User: The target is a bacterial restriction system protein Mrr-like N-terminal domain-containing protein.

Target sequence: MNVWETAILKSINSLGGEAGLQQIYERLAAYIQLTEEDLTETKWGGRPAYQHQVRSHVTNLRQAGALIRISRGRYSLTEKGLRRIAA

Starting antibody Fv, numbered sequentially along each chain: VH: QVQLQQSGPGLVKPSQTLSLTCGISGDSVNNEGPIWNWLRQSPSRGLEWLGRTYFGIKWYNDYAVSMKSRITINPDTSRNQFSLQLNSVTPEDTAVYYCARGTFIYIGGKVSYDIVWGRGTLVTVSS VL: QSVLTQPPSASGTPGQRVTISCSGSSSSSSFGRVNWYQQVPGKPPKLLIYYNSLRASGVSDRFSGSKSGTSASLAISGLQSEDEADYYCEAIDRSTAELVFGGGTKLTVL

Here is the predicted structure of the unmutated complex.
């Protein structure tokens, strides 16, 4: 199981089951330990490196059917996504 | 089976601090997944969400914007409970207060949302 | 405080279908997923519908939910006397992730 994908799904769940990318970035630290490298800004965007990782994993989660895009930059858990984090 | 047991005084004087606790059986307050909520209900204001606490790799809280300046929600892992403190109460804080646990679970191979409520505690704010 | 708008009352006769509306702001961008609760006097609320349209475990298929734009709806088909209760919608405020409740609808079964 991918710890980034799990952390993203749990972050969205703690935000009520749907969330924007910025909300996910801010909540992610509750569910995964971010390293100093993850928090380092990239030269070209000025954004922490982990945010690129989050966007990549969100894309994979959409393709796997665990998330659905409900508007630009905003995602909702599906039943498949909920299954991955259900107790 | 998860059960929530509320306790705390039913009468609080204006300007004082309202304090309630919610004991948990059948689950652990520091499990990852469950969201531990406080809510209240009054005839004049209806149902209001006050805030939540939850455990990831550390503890987090979210509070309603209207309550942020007065509210604290604290988990207590040693007693397996979570508490509500509401400072500087007025008669408008008179309400039935509820704690509630929300989480997703498997039932019969299917995901379902499970929410368990405490019985409620009437708190009257009056001199 | 911002609240969701519900009619304060609704009524029907046994066997009829009744709908209860829930309106958010004029913008769908702030009106997130909706849950519905039933509350009988003296008891805490009971979850009926979560994520707009999914029924909670043990809830009769006579209850259904939907959401479109700035509005959501709870429908109760085959109305029964035990459906007489207060009904609340609850939505996520998308900007704050707060839970916001409607004012409630008292359903009377005539």
């Amino acid at each position: 199981m991918n710890v980034w994908e799990t952390a993203i799904l749990k972050s969205i769940n703690s935000l009520g089951g749907e969330a924007g990318l910025q909300q996910i970035y801010e909540r992610l630290a509750a569910y995964i330990q971010l390293t100093e490298e993850d928090l380092t800004e990239t030269k070209w965007g000025g954004r922490p490196a982990y945010q690129h990782q989050v966007r990549s994993h969100v894309t994979n989660l959409r393709q796997a059917g665990a998330l659905i895009r409900i508007s630009r930059g905003r995602y909702s858990l599906t039943e498949k996504g909920l299954r991955r984090i259900a107790a | 089976q998860v059960q929530l047991q509320q306790s705390g005084p039913g009468l609080v004087k204006p300007s004082q601090t309202l304090s309630l606790t919610c004991g948990i059986s059948g689950d652990s307050v520091n499990n990852e997944g469950p969201i531990w909520n406080w809510l209240r209900q009054s005839p004049s204001r209806g149902l209001e969400w006050l805030g939540r606490t939850y455990f990831g790799i550390k503890w987090y809280n979210d509070y309603a914007v209207s309550m942020k300046s007065r509210i604290t929600i604290n988990p207590d892992t040693s007693r397996n409970q979570f508490s509500l403190q509401l400072n500087s109460v007025t008669p408008e804080d008179t309400a039935v207060y509820y704690c509630a646990r929300g989480t997703f679970i498997y039932i019969g191979g299917k995901v379902s949302y499970d929410i368990v409520w405490g019985r409620g505690t009437l708190v009257t704010v009056s001199s | 405080q911002s609240v969701l708008t519900q009619p304060p009352s609704a009524s029907g006769t046994p066997g009829q279908r009744v709908t209860i509306s829930c309106s958010g702001s004029s913008s769908s961008s702030s009106f997130g997923r909706v849950n519905w609760y039933q509350q009988v006097p003296g008891k805490p609320p009971k979850l009926l519908i979560y994520y707009n349209s999914l029924r909670a475990s043990g809830v009769s298929d006579r209850f259904s939910g939907s959401k479109s734009g700035t509005s959501a709806s709870l429908a109760i088909s085959g109305l029964q006397s035990e459906d007489e209760a207060d009904y609340y919608c609850e939505a996520i405020d998308r900007s704050t992730a707060e839970l916001v409740f409607g004012g409630g609808t008292k359903l009377t079964v005539l």

All structures and binding effects discussed here are computed, and none is measured.

What does light Tyr51→Gly do?

Reply: This mutant comes out far behind the starting design in the prediction. Light Tyr51, in CDR-L2, rests against target Gly17, Leu77 and Leu82, and with glycine there the antibody has no reliable placement. Removing the ring probably uncovers a hydrophobic patch and may also loosen the loop.

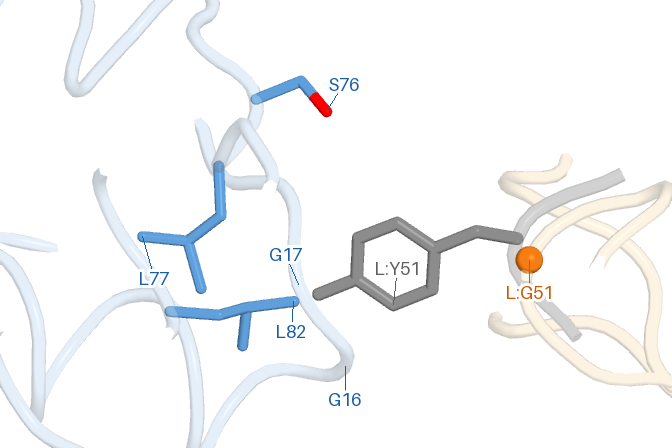
Light Tyr51→Gly near target Gly17, Leu77 and Leu82, with the old side chain gray, the new one orange and target residues blue. Here and below, any dashes link polar atoms that lie close in one sampled model; the text goes by what most predictions agree on, which may be fewer bonds.

User: And heavy Gly56→Ser?

Reply: It is computed to be strongly unfavorable. Heavy Gly56, in CDR-H2, only grazes target Ala30 and Tyr31, yet the serine mutant yields no trustworthy complex. So light a contact explains little. The loop may need a backbone shape that glycine adopts easily, or there may be no room for a side chain.

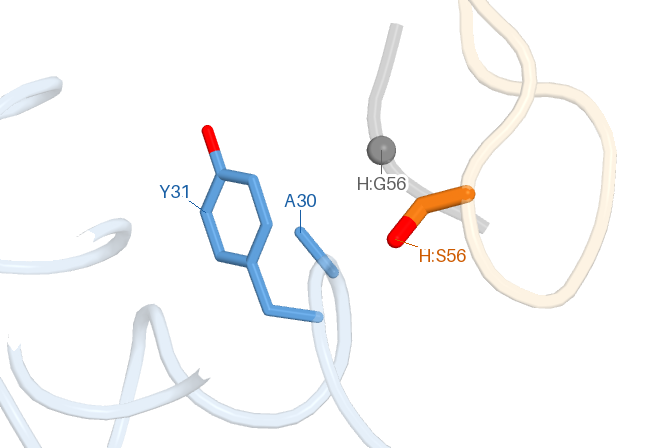
Heavy Gly56→Ser beside target Ala30 and Tyr31.

User: What about reversing a charge with light Arg94→Asp?

Reply: The modelled interface deteriorates badly, leaving the binding position uncertain. Light Arg94, in CDR-L3, forms a salt bridge with target Glu18, lies against Glu18 and Arg74, and hydrogen-bonds through the backbone to Gln23. Aspartate would relieve the like-charge pairing with target Arg74, but it is short and would bring a negative charge toward Glu18. The salt bridge and the reach seem to matter more.

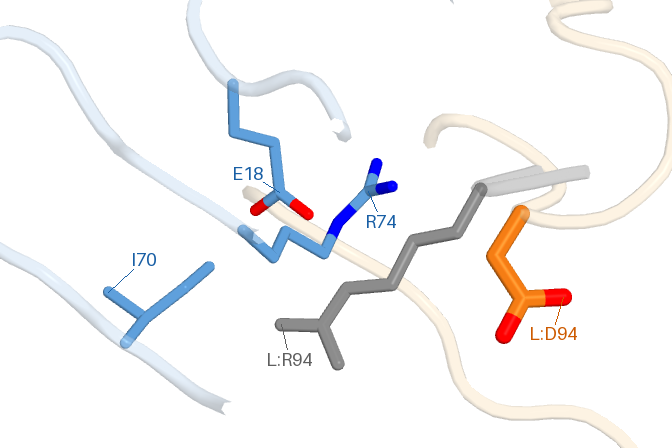
Light Arg94→Asp, laid onto the earlier design's pose, with target Glu18, Ile70 and Arg74.

User: How does light Arg33→His fare?

Reply: The calculation heavily disfavors it. Light Arg33, in CDR-L1, hydrogen-bonds to the backbone of target Gly16 and has a backbone hydrogen bond to Glu18. With histidine, no dependable arrangement emerges. A shorter, stiffer and mostly neutral side chain plausibly cannot stand in for arginine here.

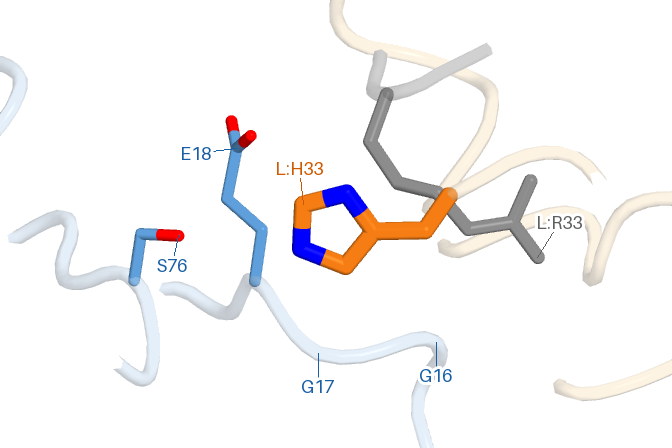
Light Arg33→His near target Gly16, Gly17, Glu18 and Ser76.

User: And light Arg33→Lys?

Reply: Lysine comes out ahead in the prediction, and this mutant becomes the incumbent. In place of arginine's bonds to target Gly16 and Glu18, it lies along Gly17 and hydrogen-bonds to Ser76. It keeps the charge and flexibility with a slimmer tip, which may fit this spot better.

The rest of the interface adjusts too. Heavy Arg52 gains a hydrogen bond to the target Ser14 backbone, heavy Tyr106 pairs backbones with target Ala87, and heavy Val111 reaches target Glu79. Packing is lost between heavy Ile35 and target Ser14, heavy Tyr54 and target Arg27, and light Arg94 and target Glu18.

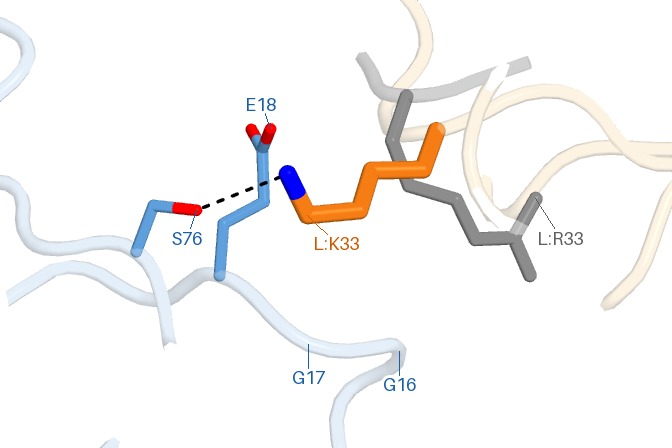
Light Arg33→Lys with target Gly16, Gly17, Glu18 and Ser76.

User: What happens with heavy Val111→Leu, light Tyr51→Asn and light Arg94→Asn together?

Reply: The combination is expected to hurt greatly, and it has no well-defined binding mode. In the incumbent, heavy Val111 in CDR-H3 nestles against target Glu79, Leu82 and Arg83. Light Tyr51 hydrogen-bonds to target Asn13 and covers Gly16, Gly17 and Leu82, while light Arg94 bridges to target Glu18. The asparagines give up a ring and a charge at positions that already look sensitive, but no one substitution can be blamed.

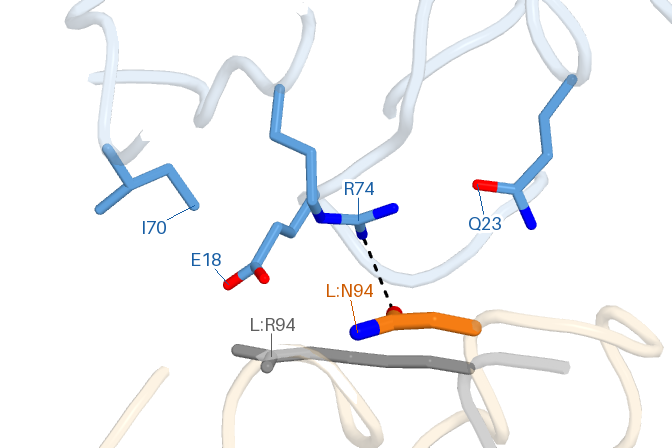
Light Arg94→Asn near target Glu18, Gln23, Ile70 and Arg74.

User: How about light Lys33→Tyr?

Reply: It falls far behind the incumbent in the prediction. Tyrosine still touches target Gly17 and hydrogen-bonds to Ser76, so its own contacts do not explain the drop. Elsewhere, heavy Tyr54 regains packing with target Arg27, heavy Arg52 loses its bond to target Ser14, and light Tyr51 leaves target Gly16. As with histidine, the lost charge or the rigid ring could be responsible.

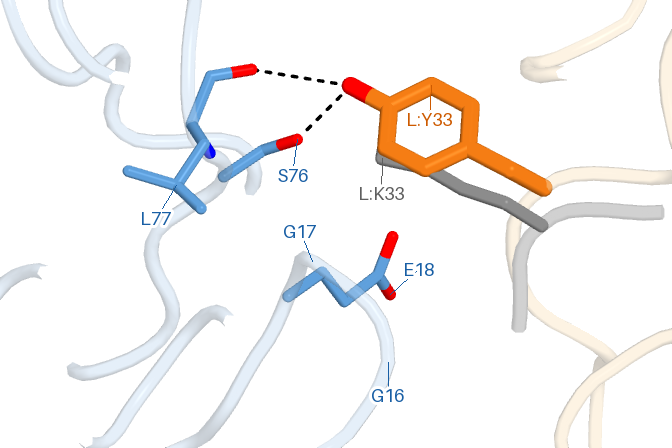
Light Lys33→Tyr with target Gly17, Glu18 and Ser76.

User: What does heavy Ile57→Val change?

Reply: It is computed to be about neutral, so the incumbent stays. Heavy Ile57, in CDR-H2, makes a backbone-to-backbone hydrogen bond with target Ala30 and sits against Tyr31, Ile32 and Gln33. Valine keeps all but the Gln33 contact, and neighboring heavy Lys58 picks up target Ala29. Isoleucine's extra carbon appears dispensable.

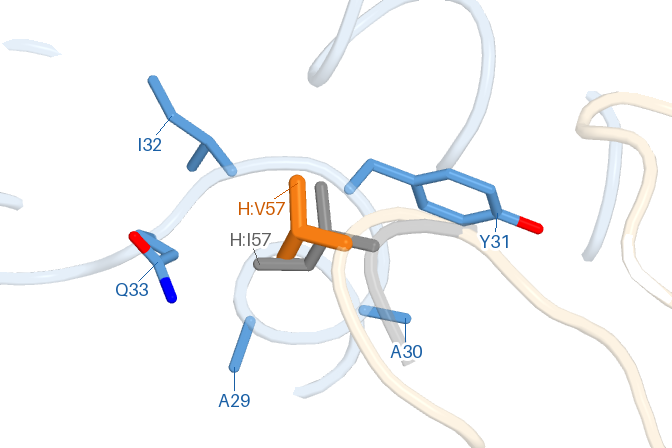
Heavy Ile57→Val beside target Ala30, Tyr31, Ile32 and Gln33.

User: And heavy Ile57→Leu?

Reply: Leucine is disfavored by the calculation. It keeps isoleucine's contacts and adds packing with target Ala30, but heavy Arg52 loses its bond to target Ser14 and light Lys33 loses touch with target Gly17. Isoleucine and valine both branch next to the backbone, whereas leucine branches farther out, and that shape may seat the antibody slightly differently.

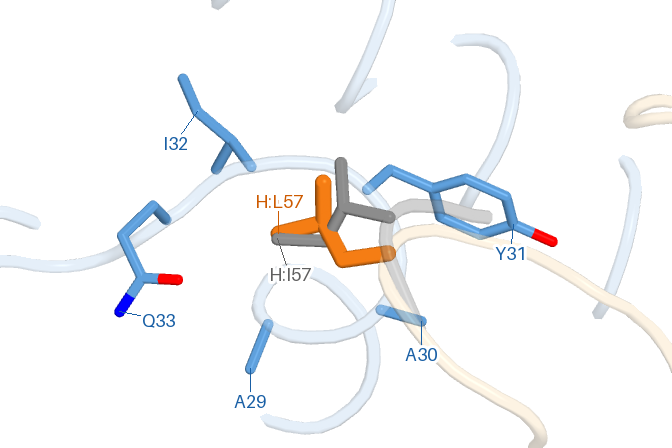
Heavy Ile57→Leu beside target Ala30, Tyr31, Ile32 and Gln33.

User: What of heavy Tyr54→Gln and heavy Val111→Lys combined with light Lys33→Gln?

Reply: The modelled interface deteriorates sharply, and no credible complex is found. Heavy Tyr54, in CDR-H2, hydrogen-bonds to target Arg27 and leans on Tyr31, and glutamine removes its ring. Lysine at heavy 111 puts a positive charge where valine meets target Leu82 and Arg83, while glutamine at light 33 removes the charge near target Gly17 and Ser76. Any of these could contribute, and their effects cannot be separated.

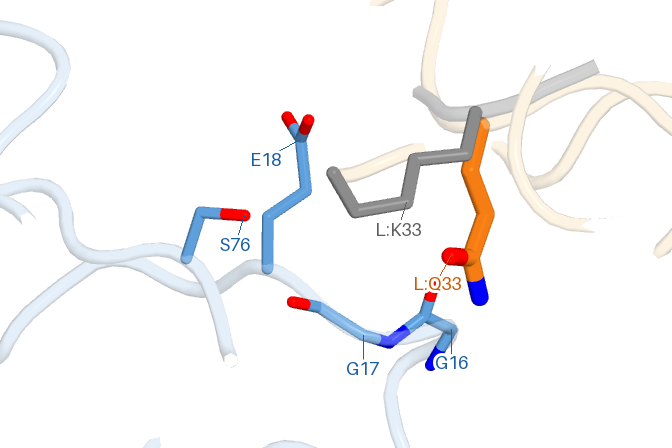
Light Lys33→Gln, laid onto the earlier design's pose, with target Gly17, Glu18 and Ser76.

User: What about heavy Tyr54→His alone?

Reply: The calculation favors it, making it the new incumbent. Tyrosine hydrogen-bonds to target Arg27 and contacts Tyr31, whereas histidine both hydrogen-bonds to and presses against each of them. A smaller ring with polar nitrogens seems to suit this pair better.

Heavy Ile35 also regains target Ser14, and heavy Lys58 meets target Ala30. The gain comes despite losing the heavy Arg52 bond to target Ser14, along with packing of heavy Phe104 on target Asn13 and of light Tyr51 on target Gly16. That Arg52 bond is therefore a poor guide to the outcome.

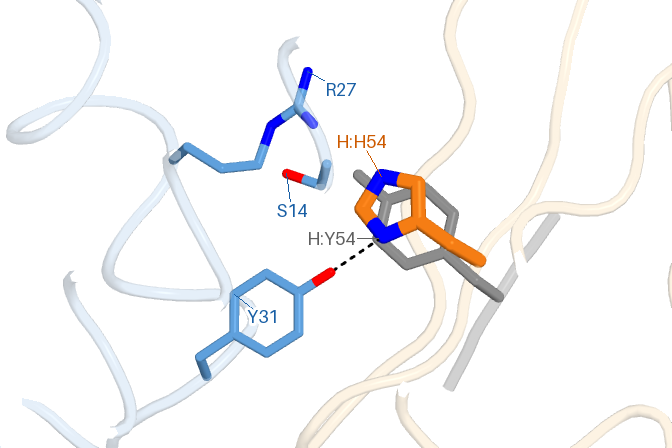
Heavy Tyr54→His with target Ser14, Arg27 and Tyr31.

User: With that histidine in place, how does heavy Ile57→Val do?

Reply: It comes out roughly level in the prediction and is not carried forward. Valine holds the backbone bond to target Ala30 and the contacts with Tyr31 and Ile32, trading Gln33 for packing against Ala30. Heavy Lys58 again reaches target Ala29.

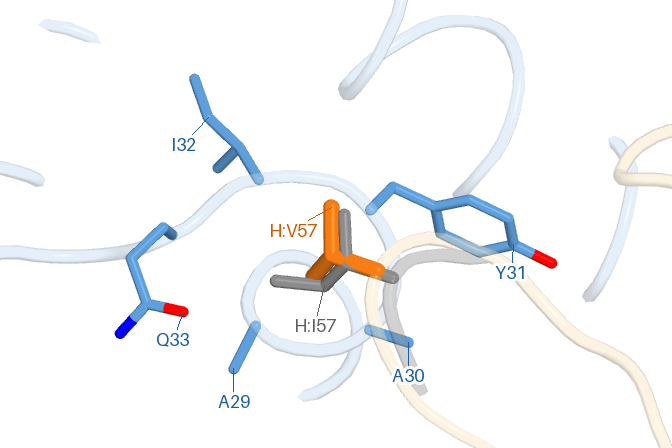
Heavy Ile57→Val near target Ala29, Ala30, Tyr31, Ile32 and Gln33.

User: And heavy Glu32→Asp, Gly33→Asn and Tyr60→Val together?

Reply: The modelled interface improves, and all three pass into the incumbent. In CDR-H1, heavy Asp32 preserves glutamate's salt bridge with target Lys10. Heavy Gly33 only brushes target Asn13, but asparagine there hydrogen-bonds to the backbone of target Ile85 and rests on Ala87. In CDR-H2, heavy Val60 touches target Arg27 and Ala30, as the larger tyrosine does. The asparagine's new hold on the target's C-terminal end is a plausible source of the gain, though no mutant isolates it.

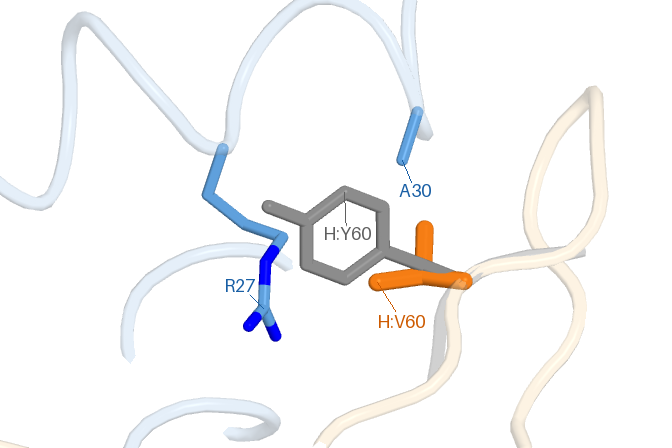
Heavy Tyr60→Val beside target Arg27 and Ala30.

User: What does light Lys33→Ser do?

Reply: This substitution is expected to hurt. Serine loses lysine's contacts with target Gly17 and Ser76 and only skims Glu18. The antibody shifts on the target, and heavy Arg52 moves away from the like-charged target Arg27, which evidently does not compensate. Serine is probably too short, and it lacks the positive charge.

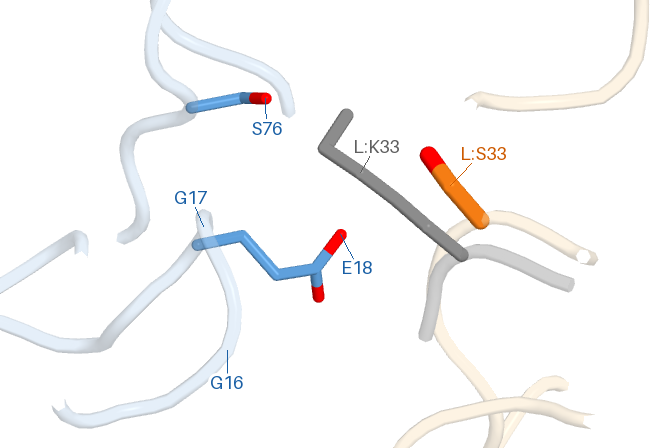
Light Lys33→Ser with target Gly17, Glu18 and Ser76.

User: And heavy Ile57→Val on the present incumbent?

Reply: Once more it is computed to make little difference, and isoleucine stays. The backbone bond to target Ala30 and the contacts with Tyr31 and Ile32 persist, while packing with Ala30 replaces that with Gln33.

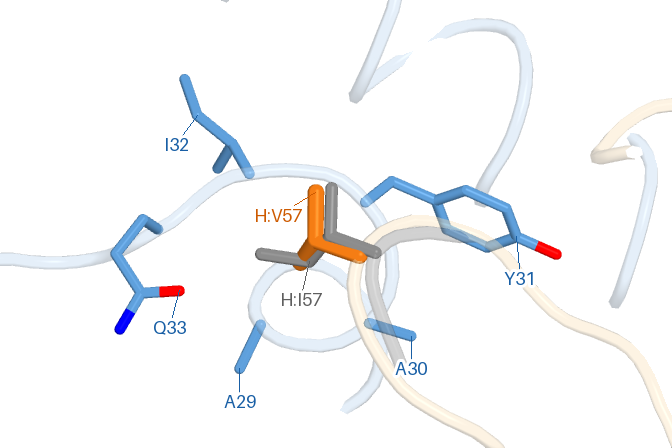
Heavy Ile57→Val against target Ala30, Tyr31, Ile32 and Gln33.

User: Which design is best overall, and what does this target want from a binder?

Reply: The best carries light Arg33→Lys with heavy Glu32→Asp, Gly33→Asn, Tyr54→His and Tyr60→Val. It comes out far ahead of the start in the prediction, with a confidently modelled interface.

Final design: VH: QVQLQQSGPGLVKPSQTLSLTCGISGDSVNNDNPIWNWLRQSPSRGLEWLGRTHFGIKWVNDYAVSMKSRITINPDTSRNQFSLQLNSVTPEDTAVYYCARGTFIYIGGKVSYDIVWGRGTLVTVSS VL: QSVLTQPPSASGTPGQRVTISCSGSSSSSSFGKVNWYQQVPGKPPKLLIYYNSLRASGVSDRFSGSKSGTSASLAISGLQSEDEADYYCEAIDRSTAELVFGGGTKLTVL

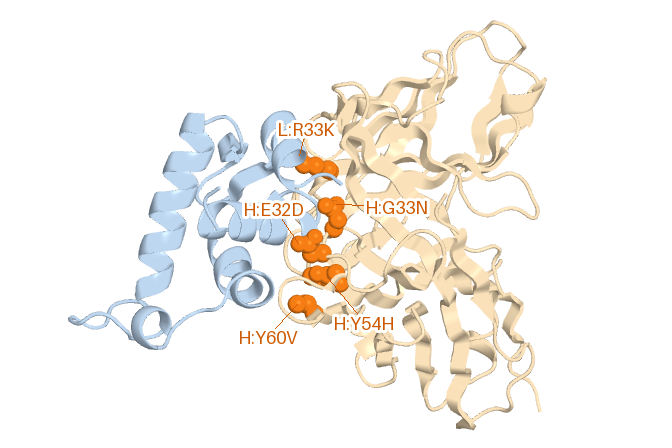
The whole final complex, with the target pale blue, the binder pale orange and the side chains that differ from the start as orange spheres.

On the light chain, the predictions favor long, flexible, positive side chains around the target's Gly16 to Glu18 stretch: lysine at 33, reaching target Ser76, and arginine at 94, pairing with target Glu18. They also favor keeping light Tyr51 over target Leu82.

On the heavy chain, they favor histidine at 54 against target Arg27 and Tyr31, glycine at 56, and isoleucine or valine at 57, whose backbone bonds to target Ala30. Heavy Asp32, Asn33 and Val60 are favored as a set, with the acid facing target Lys10. Heavy Phe104, Tyr106 and Val111 cover the target's C-terminal end, and heavy Asp62 pairs with target Arg27, though none of these four is varied alone.

The predictions argue against a ring or a short side chain at light 33, an acid at light 94, stripping the ring from light 51, serine at heavy 56 and leucine at heavy 57.